A tryptophan in a surface loop marks this site on the target, a DUF4365 domain-containing protein from Pseudonocardiaceae. Nearby lie strands, further loops and several arginines, faced by a 66-residue helical minibinder. Every structure here comes from a model, and every effect on binding is predicted by scoring those structures, not measured.

Target: MLDPNNHRGSFGEAYVRVLAAAAGLTVYKDELDRDGIDLGVRMPAPGPGFARAVEMQIKTTASPSWGAGCLTFRGLDRKSFNRLAGDRFQVARYLVVVVVPRDTDRFSDMFTSGLLLRTIGYVTSLRDRTLFADEQGRAGTTVRLPLANVLTPDSLRRLVELDPVVAR

Starting binder: MTKLEELRLQEKETAEAMEQGQKNLKEAKEKYGEDSEEYDKAFQTLVNLAYKYSAIKKEADEEAAQ

Computed backbone of the complex, before any changes:
């Protein structure tokens, strides 16, 4: 049995993998460097020399804070924040926050109509944010994810199809 | 009222409902605890509103881009 933190994290990554599969996208993980990136998602079979992909760090929360047009997330440490922040990556990087129930038994349900996975994922870029100089500081980070930025198979496909300069 | 104006009103109303839903969730936590049926119902209400808001916002933004 996974401990609670690993259980939520494992489910959050699986949640995003299901969305990618439903969107017809392929996934990859960084084999050489796990520099704050949990998952890469790419268009299958792009033309030679052309790759459409995004890279994501995936966090979960059972205690969401919705308000002022955003989900406010405070669980990203400074090192992880800095691995997403700034307009300096060849492959666009995003933070994904998956909201899950407190009760792990409610992560999923089986119905005659199919498998339900709970509950909702949000996505945002940190490219317009300044890196923290002191990665070891005690103050955490605050990230606000716009409420319109719900991660679905369709929106995930749109992120992968967009030029990194256009995506925000 | 134009279609875009109607969608932006719905967007605003749904955002306001989410703000109230967040207050209700906090009150349910304080009064009944996070393990209560009351908290779980308030939580699910917020999730439903979040999906509604995203759909309305997407439709409004598409209408504005025409």
């Amino acid at each position: 049995m996974l401990d609670p933190n690993n259980h939520r994290g494992s489910f959050g990554e699986a949640y995003v993998r299901v969305l990618a599969a439903a969107a017809g996208l392929t996934v990859y993980k960084d084999e050489l460097d796990r520099d704050g990136i949990d998952l890469g998602v790419r268009m299958p079979a792009p033309g030679p020399g052309f790759a459409r992909a995004v890279e994501m760090q995936i966090k979960t929360t059972a205690s969401p804070s919705w308000g002022a047009g955003c989900l406010t997330f405070r669980g990203l440490d400074r090192k992880s924040f800095n691995r997403l922040a700034g307009d300096r990556f060849q492959v666009a990087r995003y933070l994904v926050v998956v909201v899950v129930p407190r009760d792990t038994d409610r992560f999923s349900d089986m119905f005659t109509s199919g498998l339900l996975l709970r509950t909702i994922g949000y996505v945002t870029s940190l490219r317009d944010r300044t890196l923290f100089a002191d990665e070891q500081g005690r103050a955490g980070t605050t990230v606000r994810l716009p409420l319109a930025n719900v991660l679905t198979p369709d929106s995930l496909r749109r992120l992968v199809e967009l030029d990194p300069v256009v995506a925000r | 009222m134009t279609k875009l104006e109607e969608l932006r009103l719905q967007e605003k109303e749904t955002a306001e409902a989410m703000e109230q839903g967040q207050k209700n969730l906090k009150e349910a936590k304080e009064k009944y605890g996070e393990d209560s049926e009351e908290y779980d119902k308030a939580f699910q209400t917020l999730v439903n509103l979040a999906y509604k808001y995203s759909a309305i916002k997407k439709e409004a933004d598409e209408e504005a881009a025409q």

Mutations always name binder residues. Each variant is compared with the baseline, the best design up to that point.

What does p.Gln22Phe do in the first helix, where glutamine lies against target Trp66 and hydrogen-bonds to its backbone?

Result: The modelled interface improves, and this becomes the baseline. Phenylalanine meets target Trp66 and Gly67; added nonpolar contact probably outweighs the lost hydrogen bond.

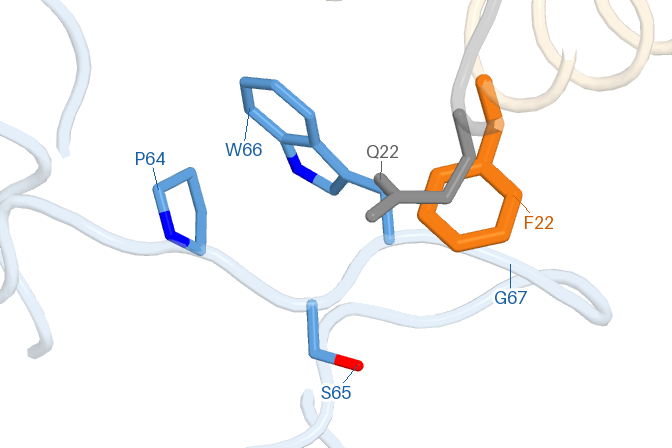
p.Gln22Phe near target Trp66 and Gly67, with the old side chain gray, the new orange and target residues blue. In every panel, a dashed line is a polar contact in that particular model; the text follows the consensus of the predictions, so the two can differ.

How does p.Ala50Arg + p.Tyr51His + p.Glu62Asn fare in the second helix? Ala50 grazes target Ile120, Tyr122 and Val150, and Glu62 grazes target Arg158. Tyr51 hydrogen-bonds to target Tyr15 and the Thr119 backbone while covering Ile120 and Val150.

Result: It scores far below the baseline, with no reliable placement. Arginine may crowd a nonpolar patch, but the mutations cannot be separated.

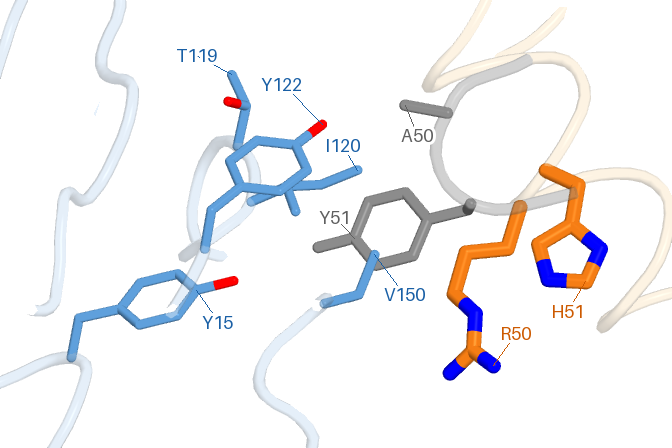
p.Ala50Arg + p.Tyr51His near target Thr119, Ile120 and Val150.

What about p.Lys29Glu, at a lysine with no lasting target contact?

Result: The charge reversal is predicted to be very harmful, leaving the docking uncertain. The contacts do not explain why.

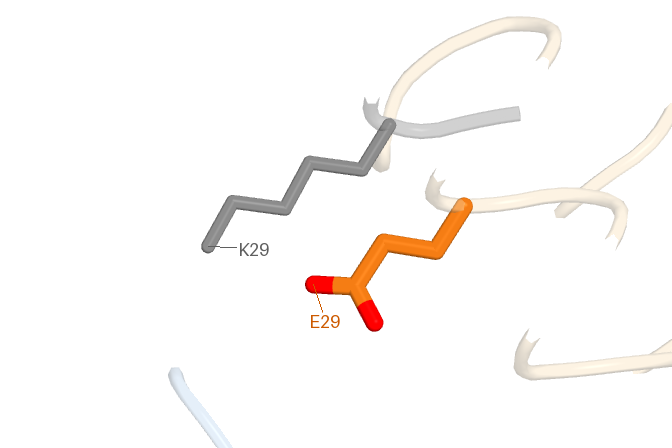
p.Lys29Glu, with no target residue close enough to draw.

What follows from p.Ser54Glu, where serine touches target Ala148 and Val150 and hydrogen-bonds to the Ala148 backbone?

Result: The modelled interface deteriorates sharply, and no dependable arrangement emerges. In this baseline's orientation, a longer, charged side chain may not fit against the loop.

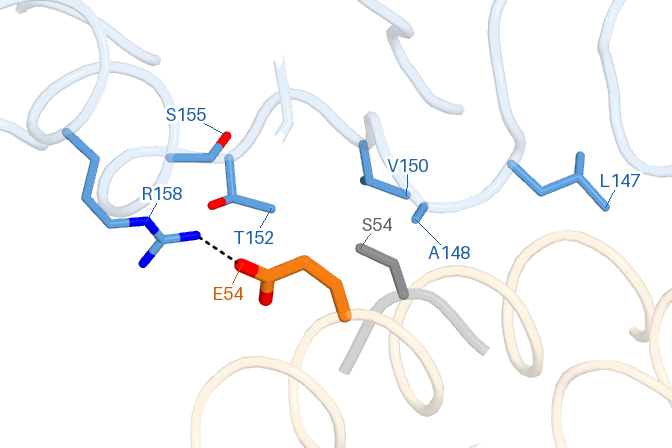
p.Ser54Glu near target Ala148 and Val150.

How does p.Asp35Ile + p.Leu46Trp compare? Asp35, in the binder's loop, forms a salt bridge with target Arg102, and Leu46 rests on target Trp66.

Result: The pair is expected to hurt badly, and the binder finds no clear position. Lost charge pairing or added bulk could be responsible.

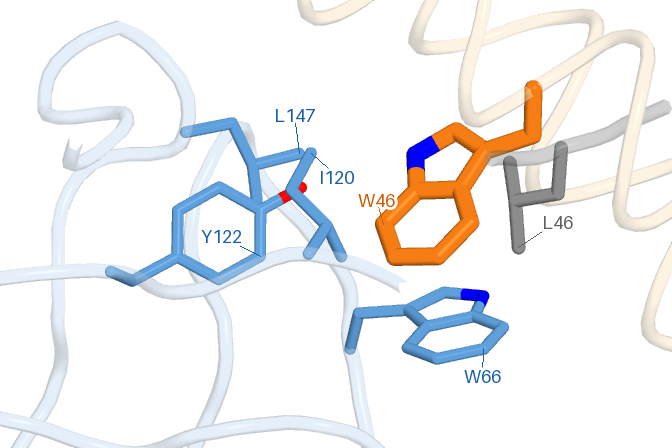
p.Leu46Trp near target Trp66 and Ile120.

What happens with p.Leu9Ala + p.Tyr53Arg + p.Lys57Leu? Leu9 has no regular partner, Tyr53 covers target Leu147 and Ala148, and Lys57 also meets Ala148.

Result: The variant scores far lower and cannot be placed reliably. Charge against that nonpolar loop is one possible cause.

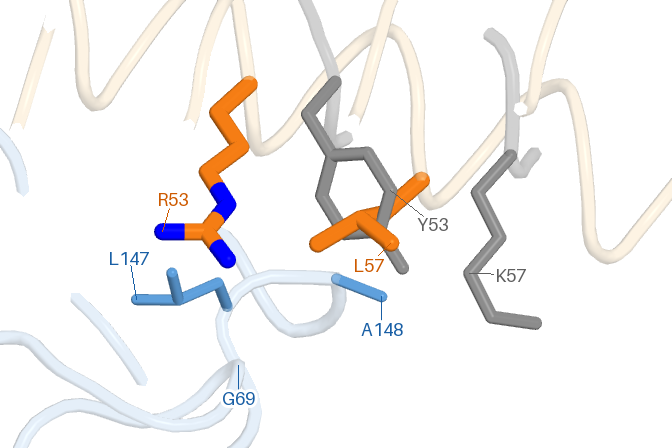
p.Tyr53Arg + p.Lys57Leu near target Leu147 and Ala148.

And p.Tyr53Leu alone, replacing the ring that covers target Leu147 and Ala148?

Result: It scores below the baseline. Leucine keeps target Ala148 but loses Leu147, suggesting that this orientation benefits from the ring's reach.

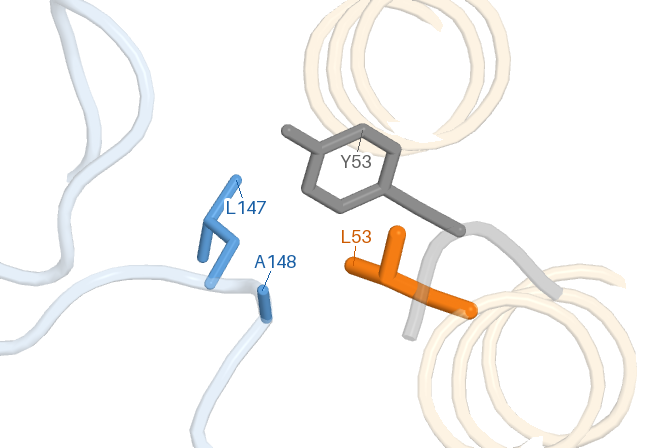
p.Tyr53Leu beside target Leu147 and Ala148.

What does p.Glu19Asn + p.Tyr51Asn bring? Glu19 hydrogen-bonds to the target backbone at Ala68 and Gly69; Tyr51 bonds to target Tyr15 and Thr119 and lies over Ile120 and Val150.

Result: A large predicted loss, without a trustworthy binding mode. The shorter asparagines may fall short of these partners.

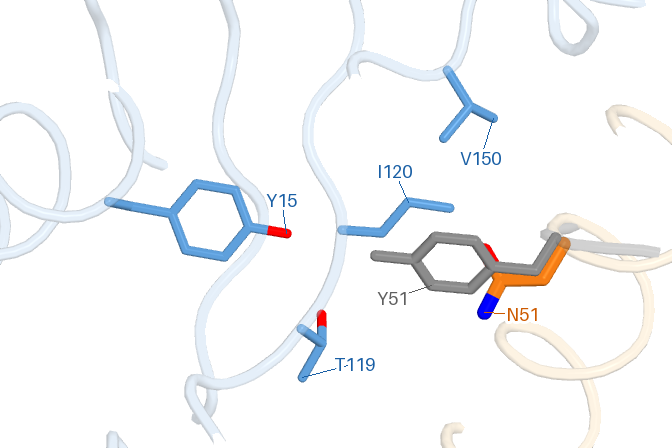
p.Tyr51Asn laid onto the earlier pose, near target Tyr15, Thr119, Ile120 and Val150.

How about p.Glu34Asp + p.Ala50Gly + p.Glu62Asn? Glu34 pairs with target Arg102, Ala50 brushes target Ile120, Tyr122 and Val150, and Glu62 brushes target Arg158.

Result: The modelled interface deteriorates. Asp34 keeps the salt bridge, Gly50 skims target Leu147 and Val150, and Asn62 disengages. Binder Asp35 loses target Arg102, and binder Tyr53 loses target Leu147. Glycine may loosen the helix, though its effect is not isolated.

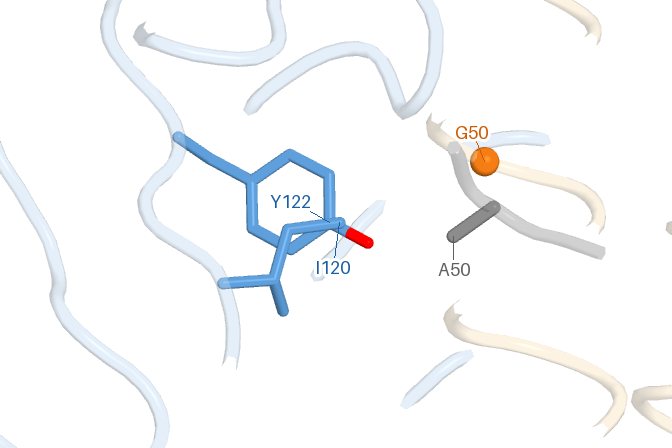
p.Ala50Gly near target Ile120 and Tyr122.

What is the effect of p.Leu46Arg, at the leucine resting on target Trp66?

Result: It is predicted to be very harmful, with the docking unresolved. Burying a charge in nonpolar surroundings is probably costly.

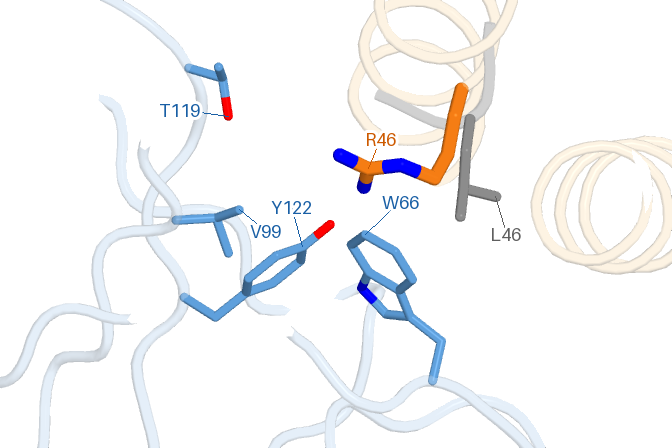
p.Leu46Arg near target Trp66, Val99 and Tyr122.

Where does p.Phe43Leu lead, given that phenylalanine spans target Pro64, Trp66, Val99 and Thr119?

Result: The mutation is expected to hurt. Leucine retains only target Thr119, and binder Tyr51 loses its bond to that residue's backbone. The smaller side chain apparently underfills the space.

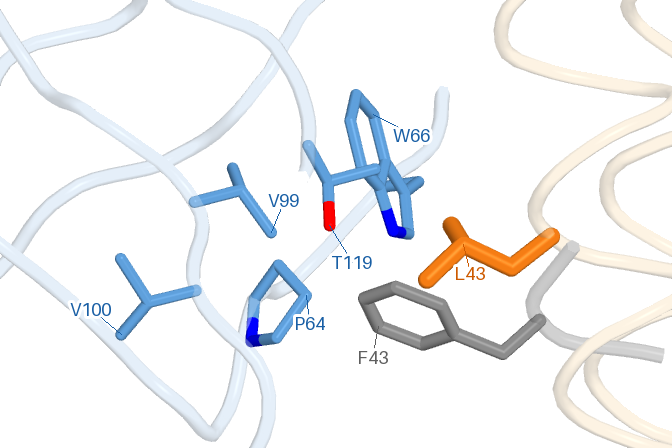
p.Phe43Leu among target Pro64, Trp66, Val99 and Thr119.

What comes of p.Met18Gln + p.Ser54Ala? Met18 leans on target Leu147, while Ser54 touches target Ala148 and Val150 and bonds to the Ala148 backbone.

Result: The variant scores above the baseline and replaces it. Gln18 only skims target Leu147; Ala54 keeps both neighbours without the hydrogen bond. Alanine suits helices and nonpolar surfaces, but either mutation could supply the gain.

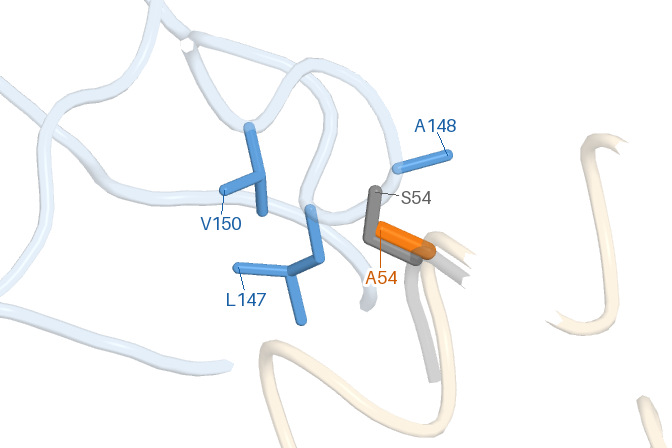
p.Ser54Ala near target Ala148 and Val150.

How does p.Tyr53Leu + p.Ala54Glu + p.Asp61Glu do? Tyr53 meets target Leu147 and Ala148, Ala54 meets target Ala148 and Val150, and Asp61 has no stable partner.

Result: It scores far below the baseline, with no credible placement. Leu53 and Glu54 each scored poorly alone, so both may contribute.

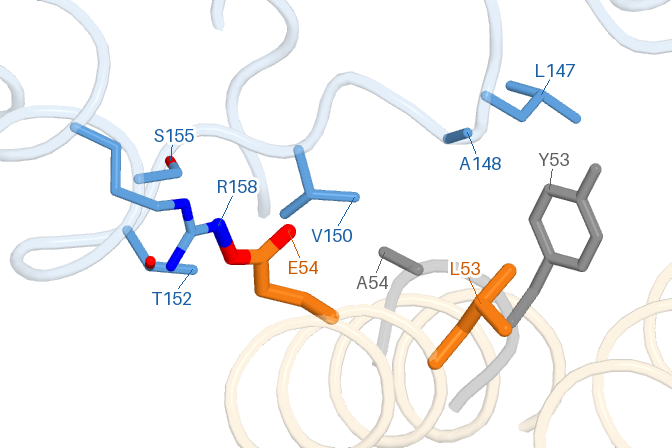
p.Tyr53Leu + p.Ala54Glu near target Leu147, Ala148 and Val150.

What does p.Lys26Met change, at a lysine that makes no consistent target contact?

Result: The modelled interface deteriorates greatly. Methionine reaches target Trp66, but the binder shifts: its Glu19, Phe22 and Asp35 lose the target's Ala68 backbone, Gly67 and Arg102, respectively. The new contact seems to cost more than it returns.

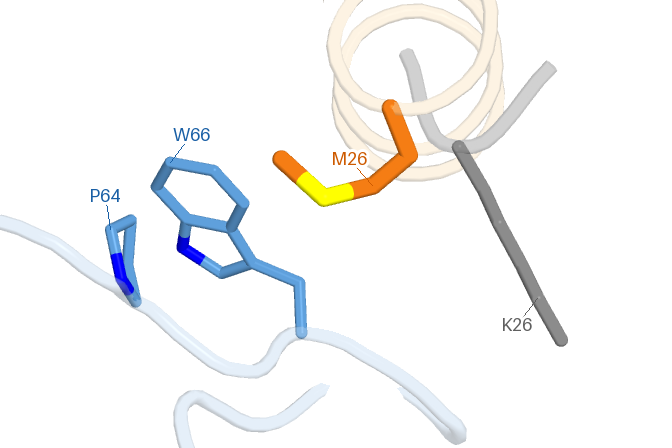
p.Lys26Met near target Pro64 and Trp66.

What about p.Gln18Leu + p.Tyr53Arg, where Gln18 skims target Leu147 and Tyr53 covers target Leu147 and Ala148?

Result: This is expected to hurt severely, and the binder's position becomes uncertain. Arginine at 53 is again a suspect, although it is never tested alone.

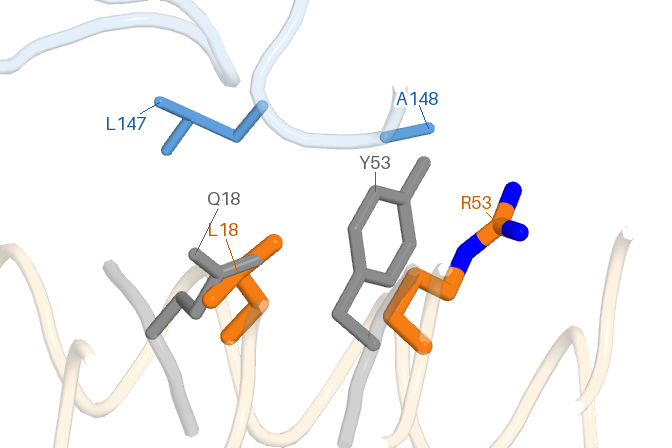
p.Gln18Leu + p.Tyr53Arg near target Leu147 and Ala148.

How does p.Phe22Met + p.Ala54Ser + p.Asp61Glu compare? Phe22 contacts target Trp66, Gly67 and Leu147, Ala54 contacts target Ala148 and Val150, and Asp61 remains unpaired.

Result: It scores lower. Met22 keeps the same neighbours, Ser54 regains its backbone bond but packs only against target Val150, and Glu61 stays unpaired. Binder Glu19 loses its bond to target Ala68. Flexible methionine may fit less snugly than a ring.

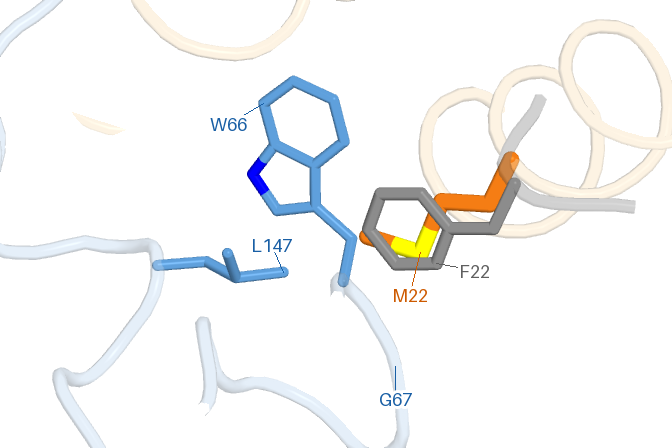
p.Phe22Met beside target Trp66, Gly67 and Leu147.

What happens with p.Phe22Trp + p.Lys29Glu + p.Tyr53Leu? Phe22 lies against target Trp66, Gly67 and Leu147, Lys29 has no steady partner, and Tyr53 covers target Leu147 and Ala148.

Result: The modelled interface improves greatly, giving a new baseline in a shifted orientation. Trp22 nestles among target Trp66, Val99, Ile120 and Tyr122, hydrogen-bonding to the last. Glu29 forms a salt bridge with target Arg102, and Leu53 touches target Ala148.

Elsewhere, binder Gln18 bonds to target Tyr122 and binder Glu11 meets target Ala148, while binder Glu19, Leu25 and Glu34 lose the Ala68 bond, Trp66 contact and Arg102 salt bridge, respectively. Since Glu29 and Leu53 each scored poorly alone, tryptophan plausibly reseats the binder so that they fit, though no variant isolates it.

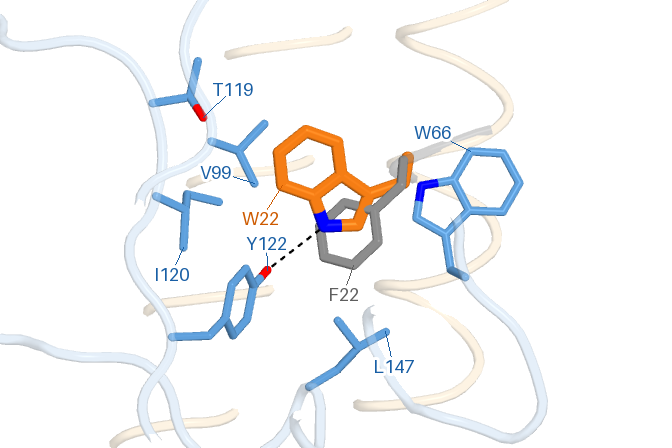
p.Phe22Trp, with the old binder laid onto the new pose, among target Trp66, Val99, Ile120 and Tyr122.

What does p.Glu19Ile + p.Glu34Arg + p.Leu46Phe do? Glu19 touches target Trp66, Gly67 and Leu147 and bonds to the Gly69 backbone. Glu34 lies along target Pro101 and Arg102, bonding to the Arg102 and Asp103 backbone, and Leu46 meets target Ile120.

Result: The combination is predicted to be harmful. Ile19 keeps the packing without the bond, Arg34 pairs with target Asp103, and Phe46 moves to target Trp66. Despite some new contacts elsewhere, binder Trp22 loses target Ile120 and its Tyr122 hydrogen bond, which may explain the decline.

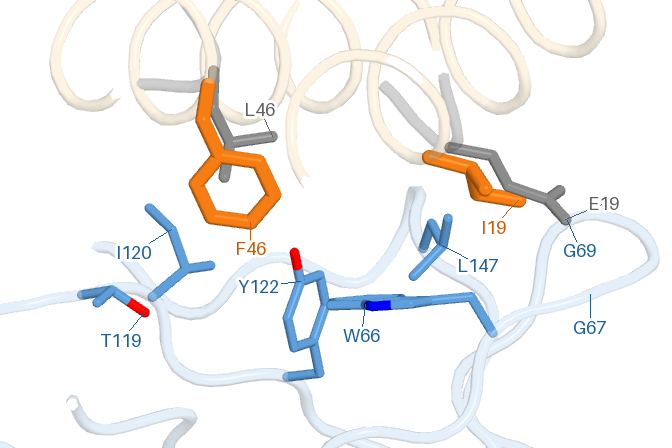
p.Glu19Ile + p.Leu46Phe near target Trp66, Gly69 and Ile120.

And p.Tyr51Leu + p.Ala54Glu, now that Tyr51 lacks a steady partner and Ala54 only grazes target Val150 and Thr152?

Result: It is predicted to be harmless, scoring about level, and the baseline stays. Leu51 brushes target Thr152; Glu54 touches target Val150 and pairs with Arg158. Binder Asp35 and Asp61 lose their salt bridges to target Arg106 and Arg158, perhaps cancelling the gain. The shifted orientation may leave room for glutamate that was missing earlier.

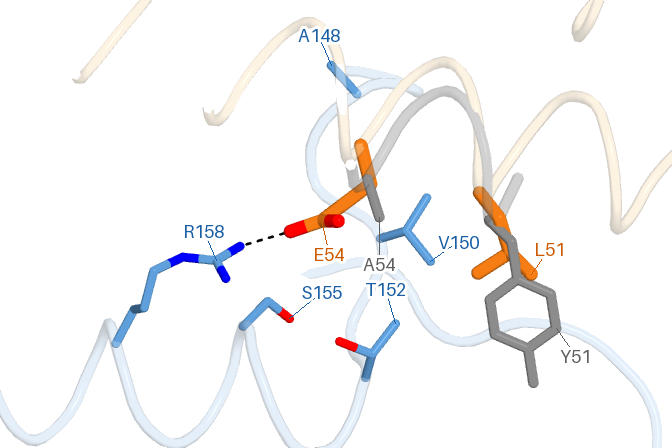
p.Tyr51Leu + p.Ala54Glu near target Val150, Thr152 and Arg158.

The best design overall carries p.Met18Gln + p.Gln22Trp + p.Lys29Glu + p.Tyr53Leu + p.Ser54Ala. It scores far above the start, with a confidently modelled interface.

Final binder: MTKLEELRLQEKETAEAQEQGWKNLKEAEEKYGEDSEEYDKAFQTLVNLAYKLAAIKKEADEEAAQ

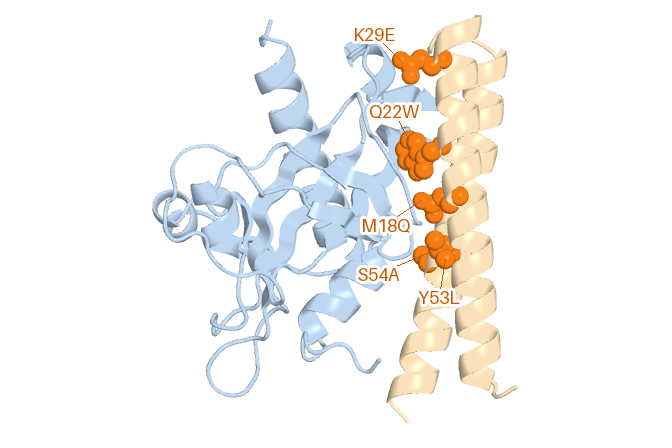
The final complex, with the target pale blue, the binder pale orange and side chains that differ from the start as orange spheres.

What does this target want from a binder?

The predictions favor a large aromatic at binder position 22, best of all tryptophan in the final combination, set among target Trp66, Val99, Ile120 and Tyr122. Gln18 and Glu19 support it with hydrogen bonds to target Tyr122 and the Gly69 backbone. Nonpolar Phe43, Leu46, Ala50 and Leu53 cover the target from Leu116 to Ile120 and at Ala148 and Val150. Around them, binder acids at 29, 35, 40 and 61 pair with target Arg102, Arg106, Arg118 and Arg158, while binder Lys58 pairs with target Asp154.

The models disfavor arginine at 46, leucine at 43 and methionine at 26 and, less certainly, arginine at 50 or 53 and larger rings at 46. Glu29, Leu53 and Glu54 appear acceptable only in the shifted orientation, so each is best judged together with the rest of the interface.